# Reshaping a minibinder against YbaB

The target was the conserved DNA-binding protein YbaB from Williamsia sterculiae.

Target sequence: MVPSNRWDDMFAAVQAQRAELHRVSEIMQAATAEATSTDRLVGVTVDARGRLVDLRIDPLAARRHRADVLSTMIVELVAQADDAMQQRRDELIAATEELRPSWEDVR

Starting minibinder sequence: MNLIERLWKLMEKLLKLVKEYREAKEKGEMTEEEEKELKKEIMKVFNELFEIFLKLVFPGGDSEELKKIIEEPMNQFEEFLEED

Predicted structure:
């Protein structure tokens, strides 16, 4: 719907900013990062909120390691995946700065 | 003031600006200069809301929840514009 007055530029600017909110939200909701142990027997995947969304443990890793060692490995892998996610967030920040709506030009 | 408190304060400021516009419009007392200044203030609020959104999402905030929170004042502002 189009406003009936001289606020059409404001209406368009709000819609553009809404589109950017949706774009950033969709990208962040889909963003993940992974880390894998050096022997590739354990892997983790985290999302942009730092939540663990996937954990892979090869049975060989479970046979080779006591539970406390495996737990420590997983915590370290989650930290590594979160560091990778931070790099992904930095890339997304750079992309959004180029597309940020400018309201200062609206008359 | 933390970012969440700043967010709510900006939403409150937006509602005050919208009310100011409605009151001036009903009285027929708004000049072009006053309207331009009000638009500038409203645009500044929306820009600051977007910046807070980014600052909350990028450390790991819930982007969908934050989007919905910021969309609410956008919705109210757009509905207000349509009432005219």
């Amino acid at each position: 719907m189009v406003p009936s007055n001289r606020w059409d530029d404001m209406f368009a600017a709000v819609q553009a900013q809404r589109a950017e909110l949706h774009r950033v939200s969709e990208i962040m909701q889909a963003a993940t990062a992974e880390a894998t142990s050096t022997d590739r027997l354990v892997g983790v995947t985290v999302d942009a909120r730092g939540r663990l969304v996937d954990l892979r443990i090869d049975p060989l890793a479970a046979r080779r390691h006591r539970a406390d060692v495996l737990s420590t490995m997983i915590v370290e892998l989650v930290a590594q995946a979160d560091d990778a996610m931070q790099q992904r967030r930095d890339e997304l920040i750079a992309a959004t700065e180029e597309l940020r709506p400018s309201w200062e030009d609206v008359r | 003031m933390n970012l969440i408190e700043r967010l709510w304060k900006l939403m409150e400021k937006l509602l005050k600006l919208v009310k100011e516009y409605r009151e001036a419009k009903e009285k027929g007392e708004m000049t072009e200069e006053e309207e331009k200044e009000l638009k500038k203030e409203i645009m500044k609020v929306f820009n600051e809301l977007f910046e807070i959104f980014l600052k909350l999402v990028f450390p790991g905030g819930d982007s969908e929840e934050l989007k919905k929170i910021i969309e609410e004042p956008m919705n109210q502002f757009e509905e207000f514009l349509e009432e005219d």

Every structure and binding effect described here was predicted by computation, not measured.

## Polar edges and the hydrophobic seam

With K39R+E64R+K67L, the binder was predicted to hold the target far less firmly than the starting design, which remained the incumbent, the best design so far. Binder Lys39 had formed a salt bridge with target Asp9, Glu64 had hydrogen-bonded to target Gln29, and Lys67 had rested against target Leu21, His22 and Ser25. The mutant could not be placed reliably on the target, and no single replacement could be blamed.

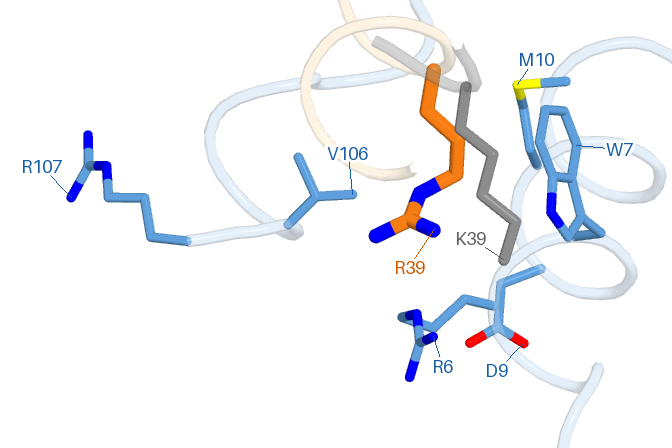
K39R near target Arg6, Trp7 and Asp9, with the old side chain gray, the new one orange and target residues blue. In every panel, a dashed line is a polar contact in that particular model; the text follows the consensus of the predictions, so the two can differ.

The F46A+G60T+E71Q+F77N mutant looked like a large step backward in predicted binding. Binder Phe46 and Phe77 had both covered target Val14 and other hydrophobic side chains, while Glu71 had paired with target Arg18. Stripping away the rings plausibly weakened that nonpolar seam, although no dependable complex emerged to show it.

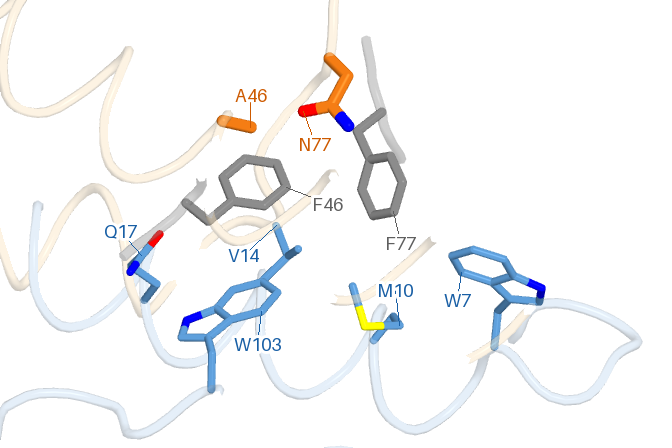
F77N and F46A, overlaid on the earlier pose, near target Trp7, Met10, Val14 and Trp103.

M43V+F58L+P59Y brought a predicted gain in complex formation and became the incumbent. At the end of the binder's second helix, Leu58 kept the old ring's contacts with target Met28, Leu92 and Ile93 and added packing against target Val24 and Arg89. Tyr59 hydrogen-bonded to target Gln86 and leaned on target Arg89, where proline had made no lasting contact. Val43 retained only target Met10. A closer fit at the helix end may have explained the gain, but the replacements were not tested separately.

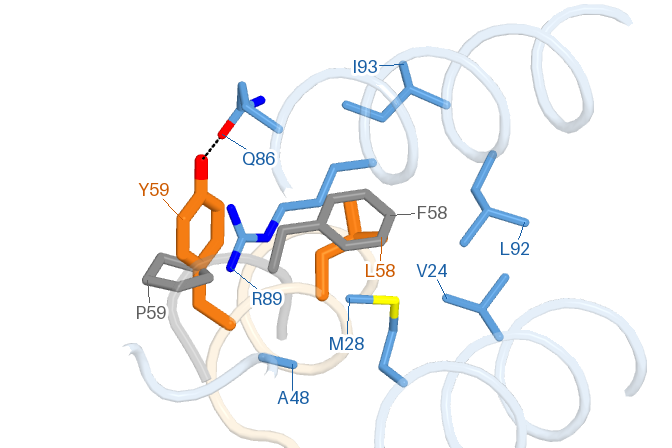
F58L and P59Y near target Val24, Gln86, Arg89 and Ile93, with the old binder overlaid on the new pose.

The F50M+L54I+L58D mutant was computed to bind far less strongly than the incumbent. The original side chains had lined a largely nonpolar surface including target Leu21, Val24, Leu92 and Ile93, and the mutant gave no trustworthy structure. Burying a carboxylate is costly, which made Asp58 a reasonable but unproven suspect.

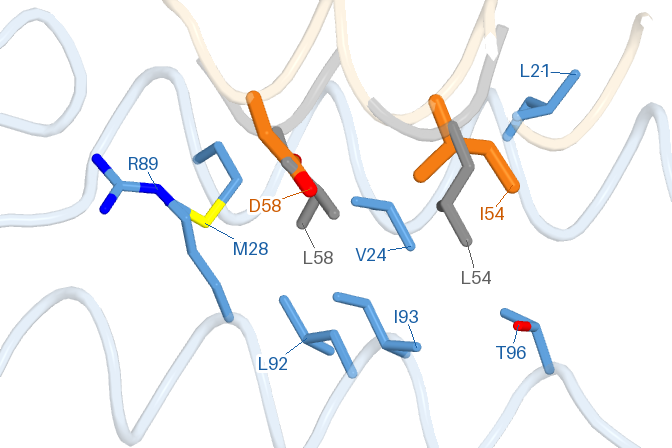
L58D and L54I, overlaid on the earlier pose, near target Val24, Leu92 and Ile93.

## The third helix, from target Trp7 to His22

With F80Y, the modelled binder held the target less firmly. Phe80, in the binder's third helix, had lain against target Trp7, whereas tyrosine found no consistent partner. Its hydroxyl may have favored a more exposed position, and new packing by binder Ile42 and Phe46 did not compensate.

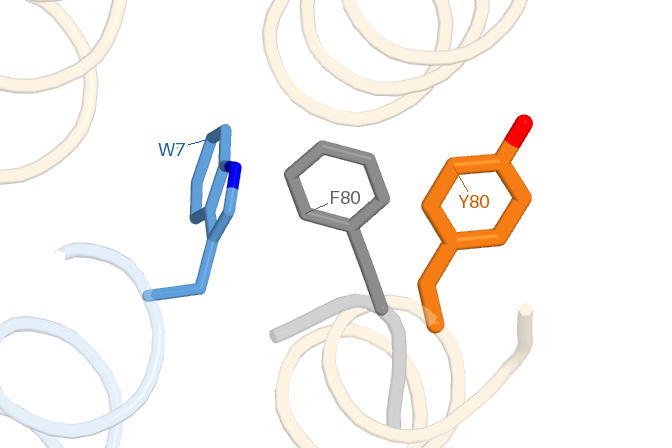
F80Y beside target Trp7.

Honestly, the I70A+M74K+F77I+E78S mutant looked like a step backward in the prediction. Binder positions 77 and 78 let go of target Met10, Phe11 and Val14, and the salt bridges from Glu71 and Glu78 to target Arg18 disappeared. Lys74 also put a positive charge beside that arginine, so lost packing and repulsion could both have contributed.

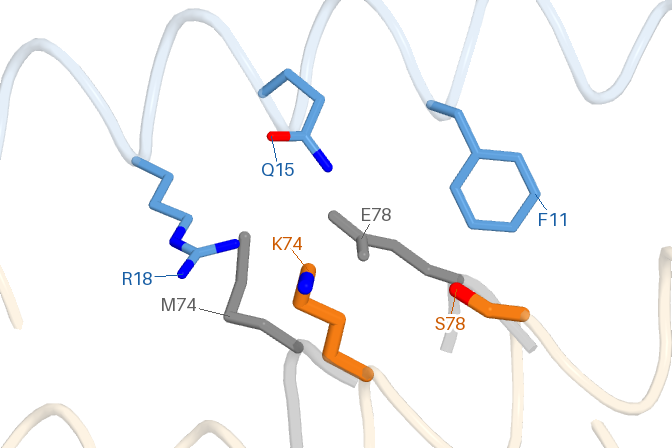
E78S and M74K near target Phe11, Gln15 and Arg18, with the old binder overlaid on the new pose.

E71N+N75Q+F80W made no clear difference to predicted complex formation and was not kept. Asn71 lost the salt bridge to target Arg18 and the hydrogen bond to target His22, and Gln75 no longer bonded to that arginine. Trp80 preserved packing on target Trp7. These polar links seemed dispensable, unless something offset them, such as the new hydrogen bond from binder Lys39 to the backbone of target Arg107.

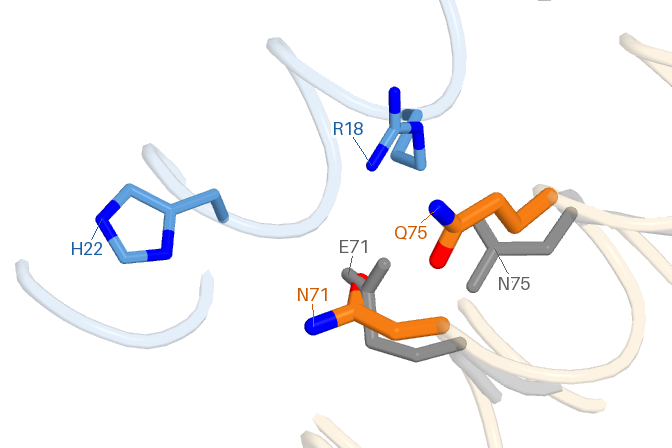
E71N and N75Q beside target Arg18 and His22.

## Around target Arg18, Leu21 and Val24

The K39I+V57I+K67R+E78R mutant was expected to bind about as strongly as the incumbent, which stayed in place. Ile57 kept valine's contacts with target Val24 and Ser25 and also reached target Leu21. Arg78 gave up the salt bridge to target Arg18, while binder Glu35 gained one with target Arg6. Gains and losses may have cancelled.

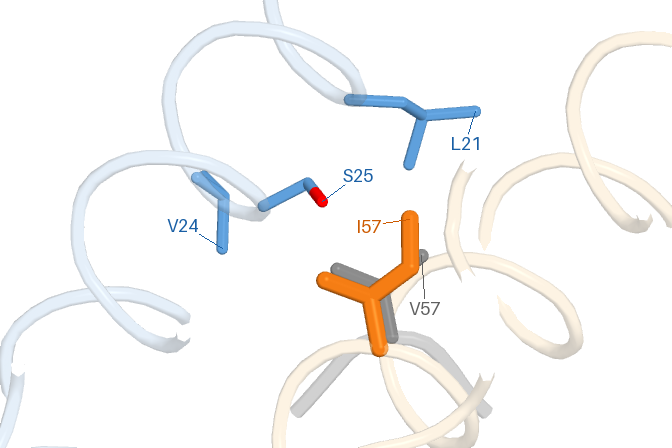
V57I beside target Leu21, Val24 and Ser25.

With F50Y, the binder was predicted to hold the target about as firmly, and Phe50 was retained. Tyrosine still lay against target Gln17 and Leu21, though it lost target Thr96. This site on the second helix apparently tolerated a hydroxyl on its ring without profiting from it.

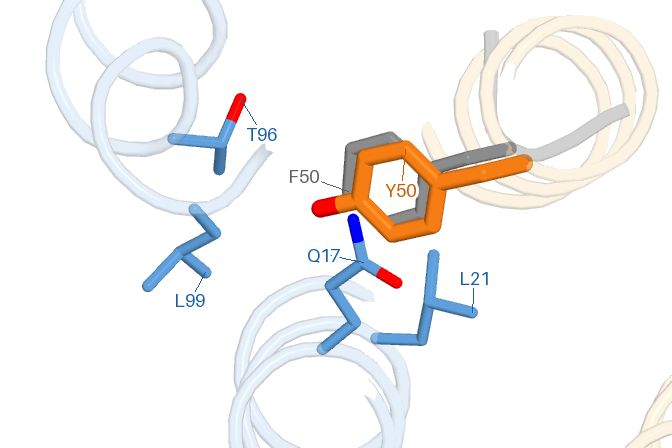
F50Y among target Gln17, Leu21, Thr96 and Leu99.

The V57R mutant looked like a setback for computed binding. Arginine touched target Leu21 and Ser25 but lost valine's contact with target Val24. A long, charged side chain was probably a poor substitute for a compact hydrophobic one there.

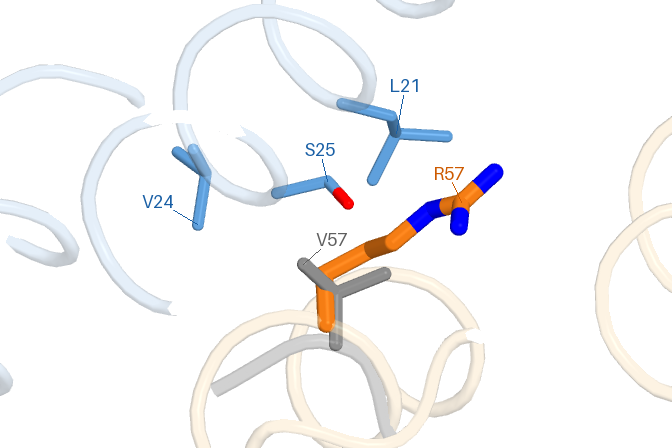
V57R beside target Leu21, Val24 and Ser25.

For N75D, the predicted consequence was a gain in binding, and this mutant became the incumbent. On the binder's third helix, a hydrogen bond to target Arg18 became a salt bridge. Aspartate is nearly the same size as asparagine, so it likely added attraction without crowding. Binder Ile42 and Phe46 also picked up contacts with target Trp7 and Met10, respectively.

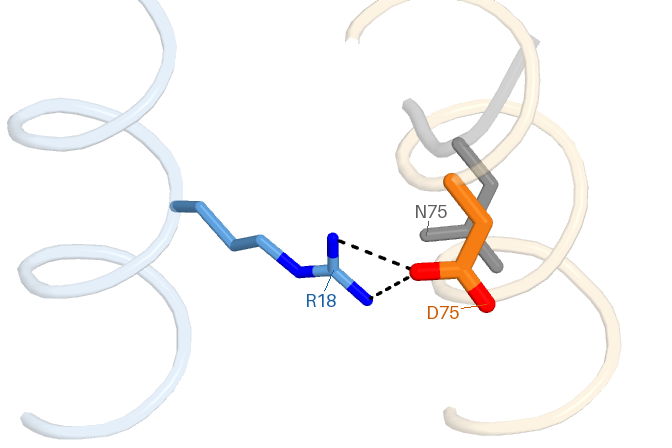
N75D beside target Arg18.

The V57S mutant was predicted to bind far less strongly than the incumbent. Serine still touched target Val24 and Ser25, while target Trp7 exchanged binder Ile42 for binder Asp84, so the contacts did not explain so large a loss. Perhaps a small polar side chain could reach the same neighbors without shielding them from water as valine had.

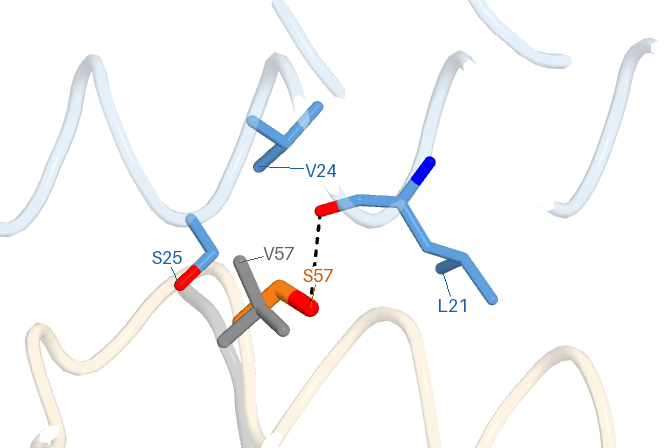
V57S beside target Leu21, Val24 and Ser25.

With K25F+F50K+V57M+I70V, the binder's computed hold on the target was far weaker. Binder Lys25 had touched target Asn5, Phe50 had covered target Gln17 and Leu21, and Val57 had met target Val24 and Ser25. No reliable binding arrangement was found. Trading the ring at position 50 for a charge was a plausible cause, inseparable here from the other replacements.

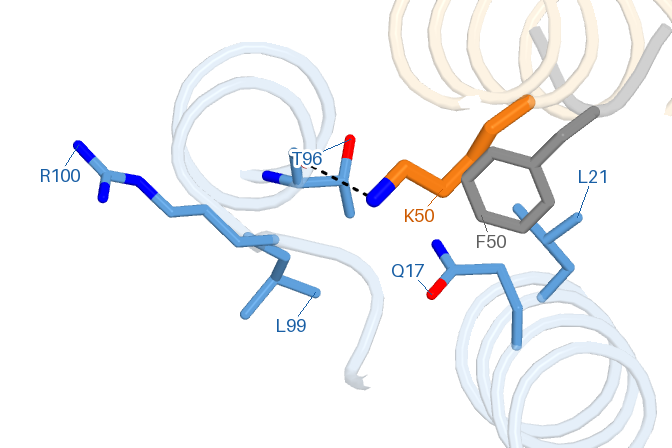
F50K near target Gln17, Leu21 and Arg100.

## Target Trp7, the Arg100 loop and His22

The W8E+K9M+F53R+L81M mutant looked like an improvement in predicted binding and became the incumbent. Binder positions 8 and 9 made no persistent target contact before or after. Arg53 rested on target Leu21 as phenylalanine had, and Met81 kept only target Trp7 from leucine's broader patch. Elsewhere, binder Asn47 gained target Gln17 and Arg100, Phe50 reached target Leu99, and Asp75 lost its salt bridge. The replaced residues' own contacts did not explain the gain, which may have reflected a shift in how the binder sat.

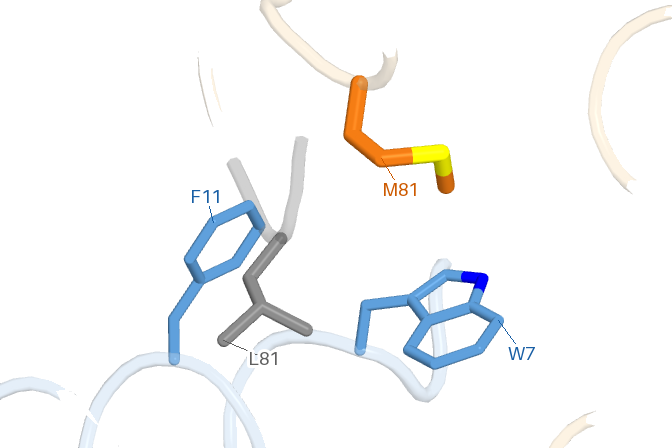
L81M near target Trp7 and Phe11, with the old binder overlaid on the new pose.

F46P+E51K+E78Q+E83L produced a loss in predicted complex formation. Pro46 kept target Val14 but lost target Met10, Lys51 forfeited the salt bridge to target Arg100, and Gln78 slipped off target Phe11. Proline also lacks the backbone hydrogen that helps hold a helix together, so several causes were possible.

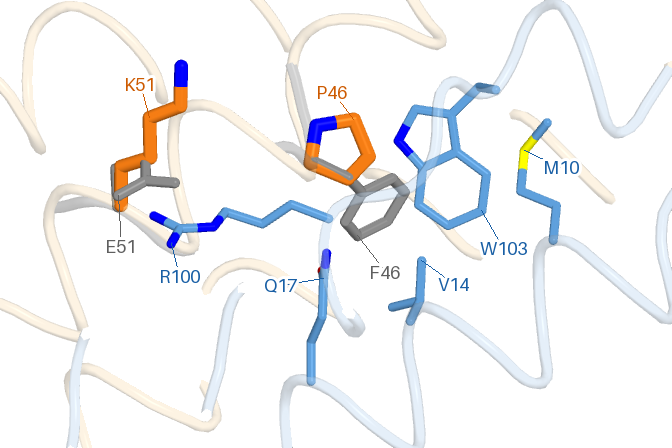
F46P and E51K near target Met10, Val14 and Arg100.

The F50L mutant was computed to bind far less strongly than the incumbent. Phe50 had bridged target Gln17 and Leu21 on one side and target Thr96, Leu99 and Arg100 on the other; with leucine, no convincing complex was obtained. Given the earlier tolerance of tyrosine, this lone replacement suggested that the site needed a broad aromatic ring as well as hydrophobicity.

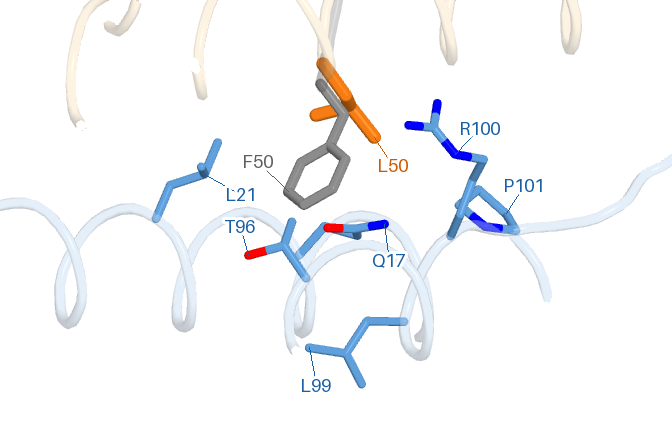
F50L among target Gln17, Leu21, Thr96, Leu99 and Arg100.

With E71Y, the modelled binder held the target about as firmly, and the incumbent stood. Tyrosine lay across target Arg18, Leu21 and His22, where glutamate had supplied a salt bridge and a hydrogen bond. Wider packing may have made up for those links, or they may have contributed little.

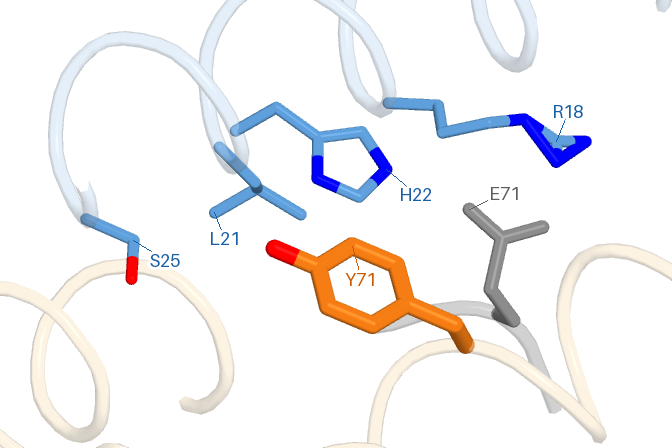
E71Y beside target Arg18, Leu21 and His22.

## The interface as a whole

The best design carried W8E+K9M+M43V+F53R+F58L+P59Y+N75D+L81M. It was predicted to bind far better than the starting design, with a confidently modelled interface.

Final sequence: MNLIERLEMLMEKLLKLVKEYREAKEKGEMTEEEEKELKKEIVKVFNELFEIRLKLVLYGGDSEELKKIIEEPMDQFEEFMEED

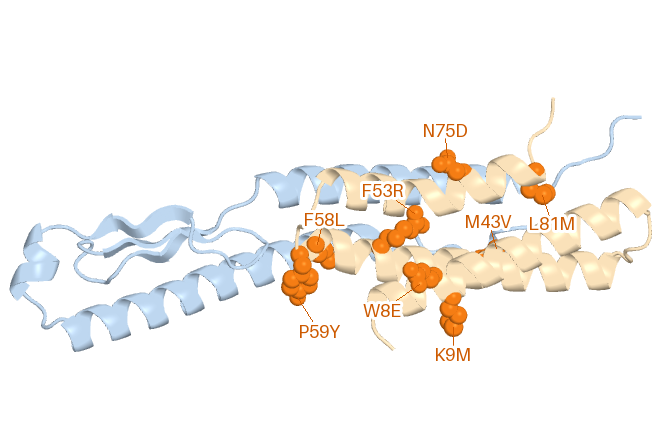
The whole final complex, with the target pale blue, the binder pale orange and side chains that differ from the start as orange spheres.

The predictions favored a hydrophobic face along the binder's second helix. The clearest preferences were an aromatic ring at position 50, between target Leu21 and the target loop around Arg100, and a branched nonpolar residue at position 57, against target Val24. Binder Leu54 and Leu58 continued that face toward target Thr96 and Ile93, and Tyr59 added a hydrogen bond to target Gln86, although their support came only from combined replacements. At the other end, binder Phe46 and Phe77 covered the patch around target Met10, and position 80 fared better with phenylalanine than with tyrosine.

Near the target's arginines, the predictions leaned more loosely toward acidic partners. Binder Asp75 helped when introduced, although its salt bridge did not persist; Glu51 paired with target Arg100; and Glu71 proved replaceable. The predictions argued against leucine at binder position 50 and serine or arginine at 57 and, less conclusively, against charges at 50 or 58, lysine at 74 beside target Arg18, and removal of the rings at 46 and 77.